Scientist: The target is a GGDEF domain-containing protein from Thermaceae: MVMEALRDEDLKLAELLERMQAELEQPIPRLERLRADLKSARAMLEARNQALLRSRNPELGEEDGLTGLLDRSAFERALQRVYEEGEAFSLVFVEVDGFAQLAGRFGQLADEVLRRVGQLVRRVLRASDVAGRVGEANLALILRGISNDRAFGVCERLRVAVLKYPWPSLHPELRVTLSLGFASRGDDSSAQHVMERAQRFLAEAIEAGRNQTFPGLYY

The starting minibinder is: MSEEEDQKLYMELFERLKEFFKENGIEISEEDLETMFEHIGEFDSWTLRGVIDLLEFILDFIDFAGFSEKEKIMIMKETVKVLKEIHKRRQ

Co-folded model of the target and the binder:
């Protein structure tokens, strides 16, 4: 079962690389066809992952079509479930800084920004972690079994990855940053209280000038 | 294979591209090379998703770094060649 899935993935990867090589060997290669090949392979991979999520957690199987992360209702159900399990976790709220202005100026490129942010989110998360899109410009993460110090580290890895991503490849004037707020489970009376604390820290990061994580490392 | 071994495979790609730039007279600033190093260094598992994400990053990067169209094709040819070699060896 796991061995069969790994072999299928290996075959799909080999097939992708062969298609890309074949394009690159054309008399006049077109890099946009390579991007189309990647888009197609990603769509197939995301569809498989959606089906796996639904088979394990049917109530959690809905994804945001743009980022491939959980949609808001699925994320909120996951948060309630993690909270009820009683294990340690940290809740992160993320805002793409100035997204409304970005969307107004760059139009459909704002969708590509969110898709790449979603990819970068997955790079910093473990399989047991959960991510969702909870607003137009907002993502949220559940980091299972993690302390404040480690949660800050994950947030900073994500912030820096987005900050340093080659955004000008999409448009020469495009720059993207994140603001993040997090809270680790403490004496909270509900999952909602953890969420309110994380949201307050996000608001503080934004008010402090954006492109930063609150609380700070030694807070 | 372990995540440390897989991360070394991504870093092998980086090192081979760095040498490829030098061997073919492809100019790249120190800042851009550092950007490439830092992003590739975040990849840790040799998976379909990981390689798809890597390839998209490299496509975005070569558009960002100001390479000529000829240079972009050369870089992508070498990238795919190296990835195929690594993937076959990993089997």
């Amino acid at each position: 079962m796991v061995m069969e899935a790994l072999r299928d993935e290996d075959l799909k990867l080999a097939e992708l690389l062969e298609r890309m090589q074949a394009e690159l060997e054309q008399p006049i290669p077109r890099l946009e066809r390579l991007r189309a090949d990647l888009k197609s392979a990603r769509a197939m991979l995301e569809a498989r992952n959606q089906a796996l999520l639904r088979s394990r957690n049917p109530e959690l199987g809905e994804e945001d079509g743009l980022t491939g992360l959980l949609d808001r209702s699925a994320f909120e159900r996951a948060l309630q479930r993690v909270y009820e399990e009683g294990e340690a976790f940290s809740l992160v709220f993320v805002e793409v800084d100035g997204f409304a202005q970005l969307a107004g100026r760059f139009g459909q490129l704002a969708d590509e920004v969110l898709r790449r942010v979603g990819q970068l989110v997955r790079r910093v998360l473990r399989a047991s972690d959960v991510a969702g899109r909870v607003g137009e410009a907002n993502l949220a993460l559940i980091l299972r079994g993690i302390s404040n110090d480690r949660a800050f580290g994950v947030c900073e890895r994500l912030r820096v990855a987005v900050l340093k991503y080659p955004w000008p490849s999409l448009h020469p004037e495009l720059r993207v940053t994140l603001s993040l707020g997090f809270a680790s489970r403490g004496d909270d009376s509900s999952a909602q209280h953890v969420m309110e604390r994380a949201q307050r820290f996000l608001a503080e990061a934004i008010e402090a000038g954006r492109n930063q994580t609150f609380p700070g490392l030694y807070y | 294979m372990s995540e440390e071994e897989d991360q070394k495979l991504y870093m092998e790609l980086f090192e081979r591209l760095k040498e490829f730039f030098k061997e073919n007279g492809i100019e790249i600033s120190e800042e851009d090379l550092e950007t490439m190093f830092e992003h590739i260094g975040e990849f840790d598992s040799w998976t379909l998703r990981g390689v798809i994400d890597l390839l998209e990053f490299i496509l975005d990067f070569i558009d960002f770094a100001g390479f000529s169209e000829k240079e972009k094709i050369m870089i992508m040819k070498e990238t795919v060649k190296v990835l195929k070699e690594i993937h076959k060896r990993r089997q």

Colleague: All structures and effects on binding here are computed, not measured.

Scientist: Does V80A reduce how well the binder holds onto the target?

Colleague: No, the predicted hold is about the same, so the starting design stays. In binder helix 4, valine rests against target L17, M20, Q21 and L24. Alanine reaches only M20, suggesting that the extra packing is dispensable.

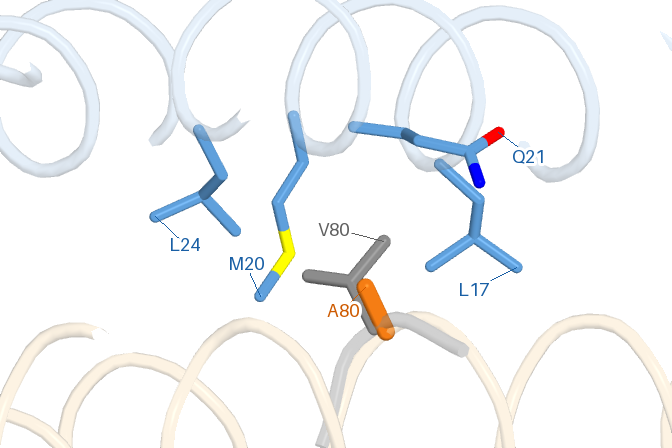
V80A beside target L17, M20, Q21 and L24, with the old side chain gray, the new one orange and target residues blue. Each close-up shows one of several predicted models, with close polar atoms joined by dashes; the text goes by what most predictions agree on, which may be fewer bonds.

Scientist: Evaluate V51L, E56G and L59Q together: better binder, worse binder, or equivalent?

Colleague: Roughly equivalent in the prediction, so none is kept. All sit in binder helix 3, where position 51 still touches target L13. Glycine gives up salt bridges to target R42, R115 and R116, while glutamine adds hydrogen bonds to the target backbone at L31 and R35. Gains may offset losses.

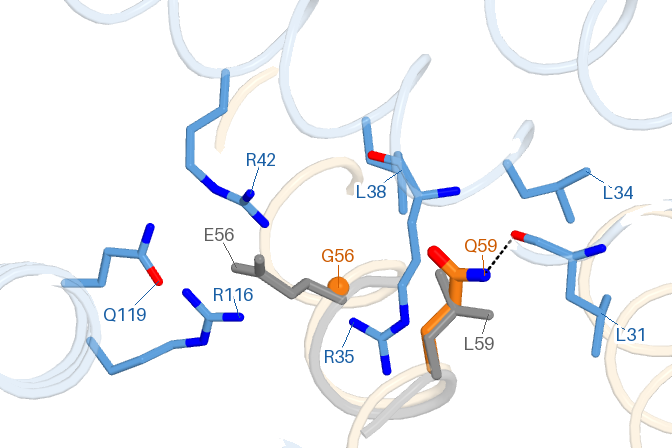
L59Q and E56G with target L31, R35, R42 and R116.

Scientist: Characterise the effect of E69D on binding.

Colleague: Neutral: predicted binding hardly moves, and the change is dropped. This helix 4 glutamate only grazes target L31, and the shorter aspartate makes no lasting contact, so there seems little to lose.

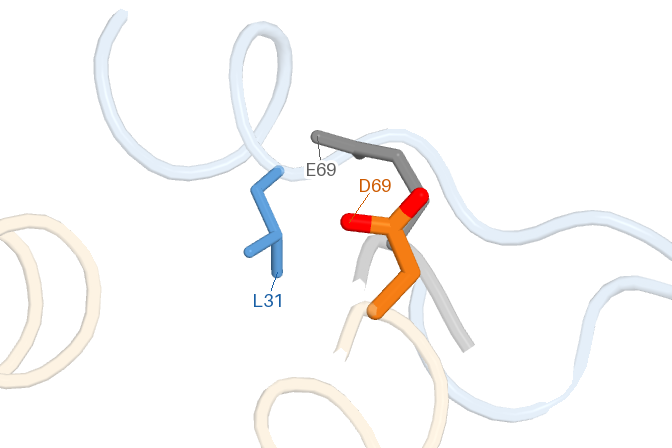
E69D near target L31.

Scientist: Do R49E, L59W and Q91Y loosen the hold?

Colleague: No, the modelled hold is similar, and the starting design stands. Glutamate removes a positive charge near target R122, tryptophan extends the packing to target L31, and the terminal tyrosine still meets target D10. However, salt bridges from binder E56 to target R116 and binder D60 to target R35 disappear, perhaps cancelling any benefit.

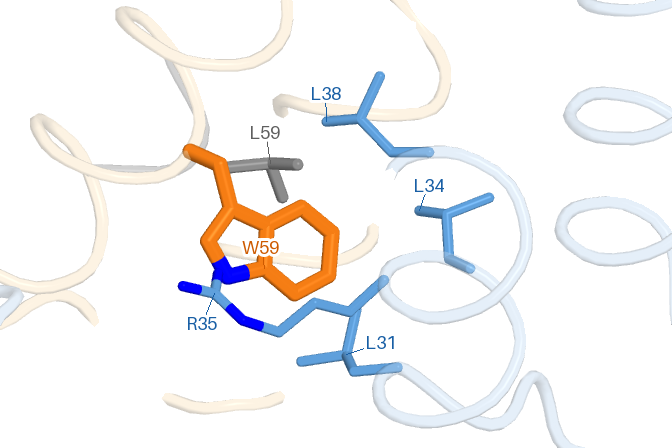
L59W among target L31, L34, R35 and L38.

Scientist: Is the E69Y variant better, worse, or equivalent?

Colleague: About equivalent by prediction, so it is set aside. Tyrosine lies against target L31 and hydrogen-bonds to the backbone there and at P29. Those new contacts bring no evident advantage.

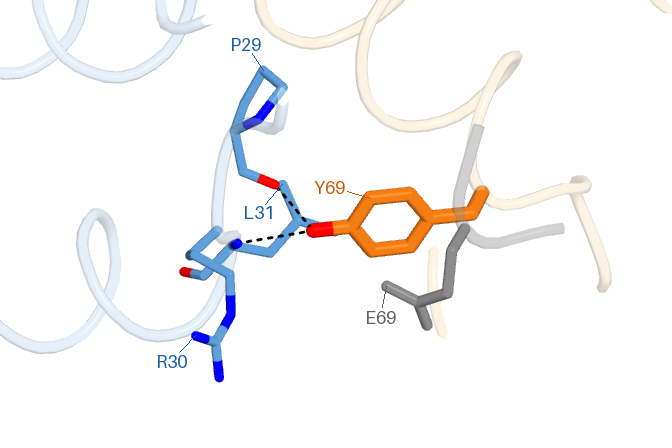
E69Y beside target P29, R30 and L31.

Scientist: Characterise the effect of F64E.

Colleague: Favourable: predicted binding improves, making this the best design so far. In helix 3, both phenylalanine and glutamate lie against target P166 and P168, so the contacts do not explain the gain.

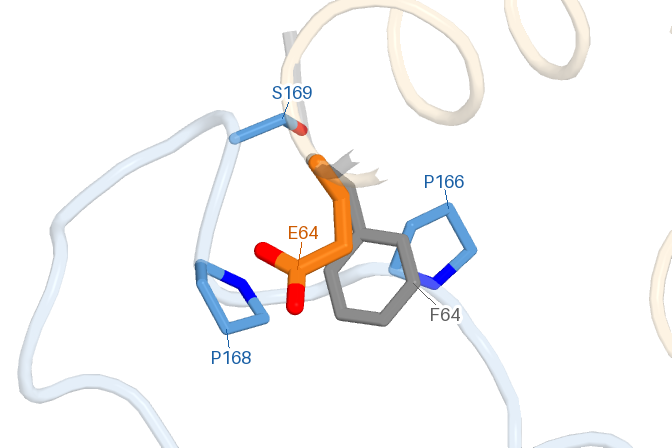
F64E with target P166, P168 and S169.

Scientist: On that design, do T47S, R49E and E64Y weaken the hold?

Colleague: No, the computed hold is much the same, and the F64E design stays. Loop position 47 skims target E9 and L13 either way. Binder E49 turns a likely repulsion from target R122 into a salt bridge, while tyrosine keeps the proline contacts. Opposing effects could be hidden in this combination.

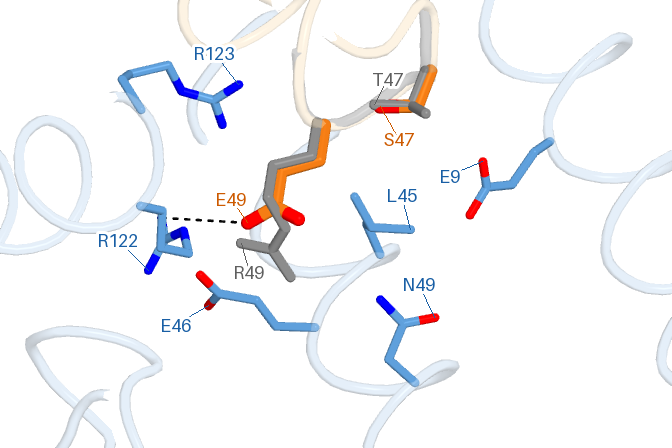
R49E and T47S near target E9, L45, E46 and R122.

Scientist: Evaluate D44K: better, worse, or equivalent?

Colleague: Essentially equivalent in the model, so this variant is not adopted. The loop aspartate has no stable partner. The longer lysine hydrogen-bonds to the backbone of target R123, apparently too little to matter alone.

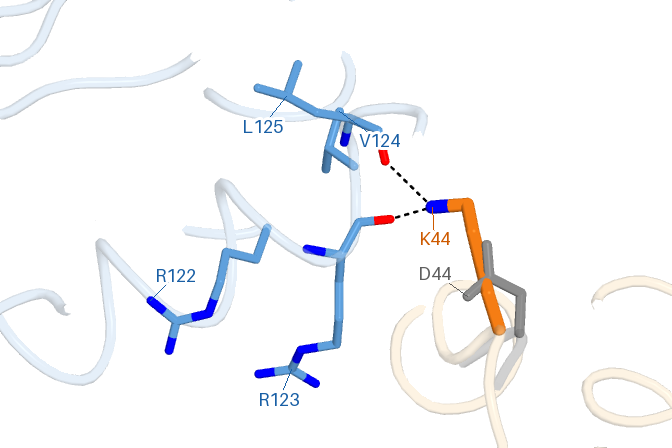
D44K beside target R122, R123, V124 and L125.

Scientist: How do E42Q, F57V and L59W affect binding?

Colleague: Unfavourably: predicted binding suffers, and they are discarded. In helix 2, position 42 trades its salt bridge with target R157 for contact with G153. Valine loses phenylalanine's packing against target Y165 and P166, tryptophan adds target L31, and the binder shifts. Losing the aromatic ring may hurt, but that change is not isolated.

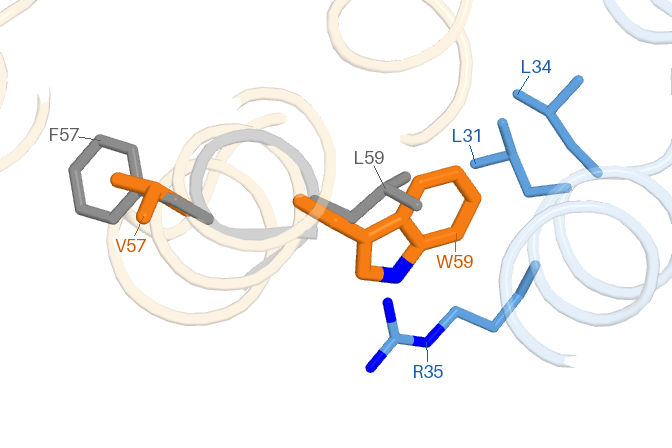
L59W and F57V with target L31, L34 and R35, the old binder overlaid on the new pose.

Scientist: Do L59T, L83E and H87R reduce the hold?

Colleague: Yes, the predicted hold is greatly reduced, so none is kept. Threonine loses leucine's contacts with target L34 and R35, and binder D60 loses its bridge to that arginine. In helix 4, R87 forms a salt bridge with target D10, but E83 puts a charge against nonpolar target L17. Lost packing and poorly placed charge could both contribute.

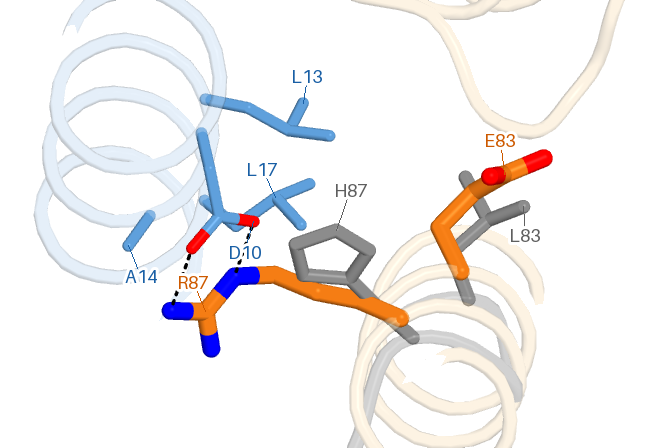
H87R and L83E with target D10, L13, A14 and L17, the old binder overlaid on the new pose.

Scientist: Does E42L give a better, worse, or equivalent binder?

Colleague: A better binder by prediction, and it joins F64E in the best design so far. The salt bridge with target R157 becomes a packing contact, and binder D53 gains a bridge to target R123. Leucine may suit the nonpolar stem of the arginine side chain.

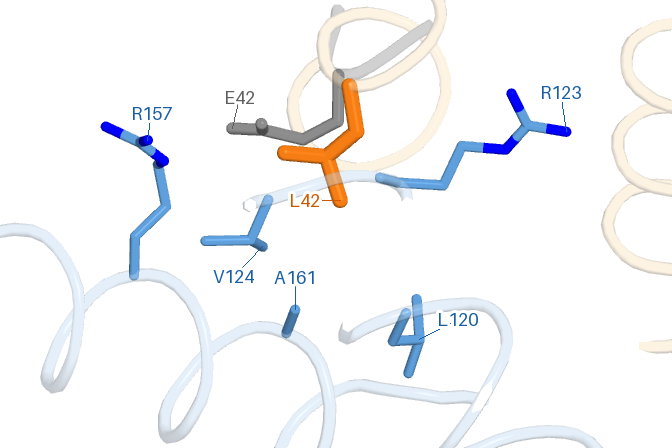
E42L among target L120, R123, V124, R157 and A161.

Scientist: Characterise the effect of D60E, F61V and D63T.

Colleague: Strongly unfavourable: predicted binding falls sharply, and these helix 3 changes are dropped. Binder E60 keeps the salt bridge to target R116 but loses the one to R35. Threonine offers target R35 a hydrogen bond in place of a salt bridge, while position 61 still only brushes target P166. Weaker charge pairing around that arginine is a plausible cause.

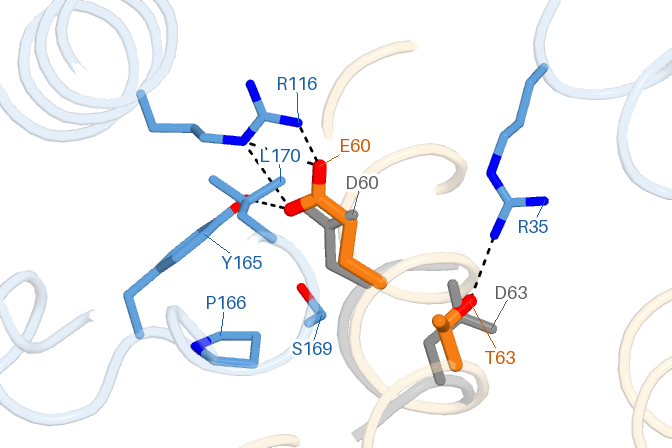
D60E and D63T with target R35, R116, Y165 and S169.

Scientist: Do T35Y, F57M and K77Y loosen the hold?

Colleague: Yes, the modelled hold is reduced, so the best design so far stands. Binder Y35 loses most contact with target K164, and nearby binder E38 and H39 lose interactions too. Methionine leaves target Y165 and P166, while binder Y77 exchanges packing against target L24 for a hydrogen bond and packing with E25. No single change can be blamed.

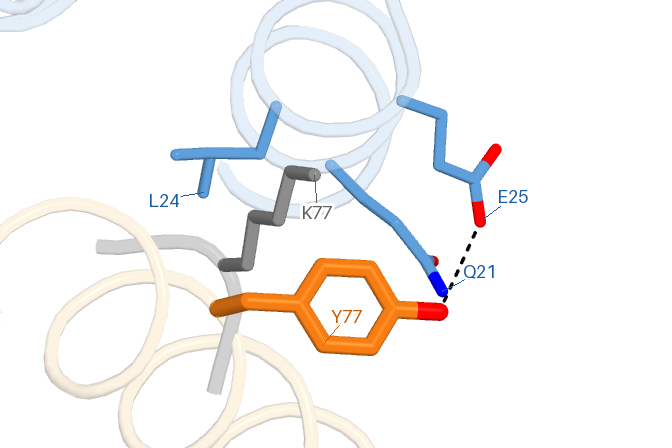
K77Y beside target Q21, L24 and E25.

Scientist: Evaluate D60Q: better, worse, or equivalent?

Colleague: A far worse binder by prediction, so aspartate stays. Neutral glutamine still hydrogen-bonds to target Y165 but cannot form the salt bridges to R35 and R116. Binder L59 also loses its backbone hydrogen bond to target R35. Charge probably matters here, and the earlier variant containing D60E suggests length may too.

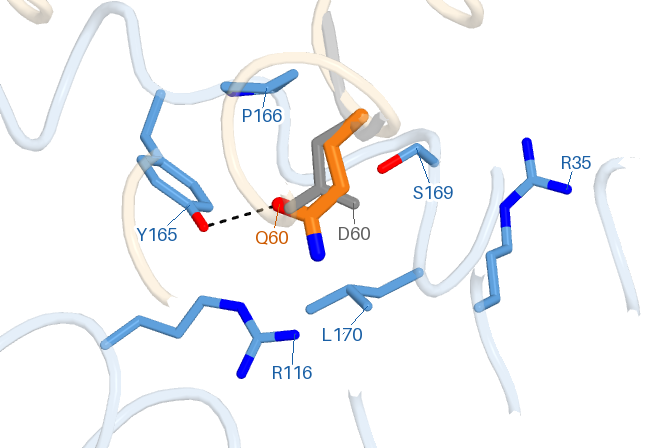
D60Q with target R35, R116, Y165 and S169.

Scientist: Characterise the effect of D44K, I52E and D53E.

Colleague: Favourable: computed binding improves, and all are kept. Lysine hydrogen-bonds to the target backbone at R123 and L125. In helix 3, E52 still packs against target L38 and adds a salt bridge to R42, while binder E53 pairs with target R122 and R123 instead of R42 and R123. D44K alone was neutral on an earlier design, so the glutamates or the combination may be responsible.

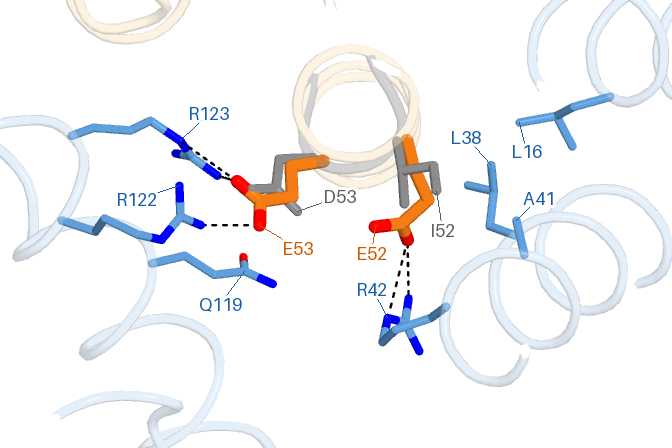
I52E and D53E with target L38, R42, Q119, R122 and R123.

Scientist: Which design is best overall?

Colleague: The one carrying E42L, D44K, I52E, D53E and F64E, predicted to bind far better than the start, with a confidently modelled interface: MSEEEDQKLYMELFERLKEFFKENGIEISEEDLETMFEHIGLFKSWTLRGVEELLEFILDFIDEAGFSEKEKIMIMKETVKVLKEIHKRRQ

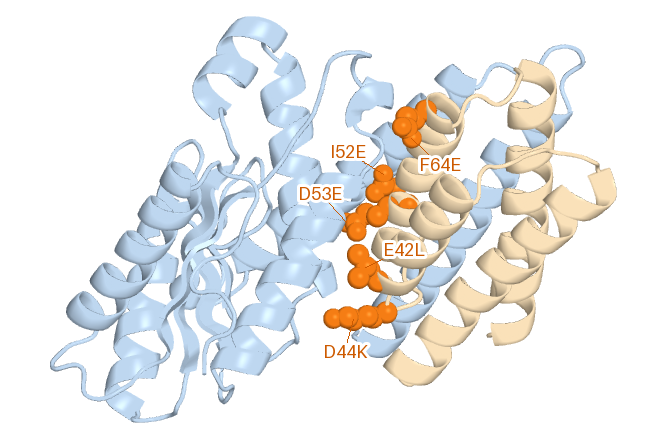
The final complex, with the target pale blue, the binder pale orange and side chains that differ from the start as orange spheres.

Scientist: What does this target want from a binder?

Colleague: The predictions favour an acidic helix 3 facing the target's arginines. Binder E52, E53 and E56 pair with target R42, R115, R116, R122 and R123, although one variant tolerates losing E56. The clearest requirement is aspartate at binder position 60, between target R35 and R116, with binder D63 alongside.

Nonpolar packing surrounds those charges. Binder L48, L55, L59, M76 and L83 meet the target's leucine-rich helices, and binder F57 covers target Y165 and P166. Leucine at binder position 42 and glutamate at 64 each improve the prediction as single changes, while lysine at 44 is supported only in combination.

The predictions argue against replacing binder D60 and, less certainly because the changes come in groups, against removing the ring at 57 or the charge at 63, or placing threonine at 59 or a charge at 83. Extra contacts alone, as at binder position 69, need not improve predicted binding.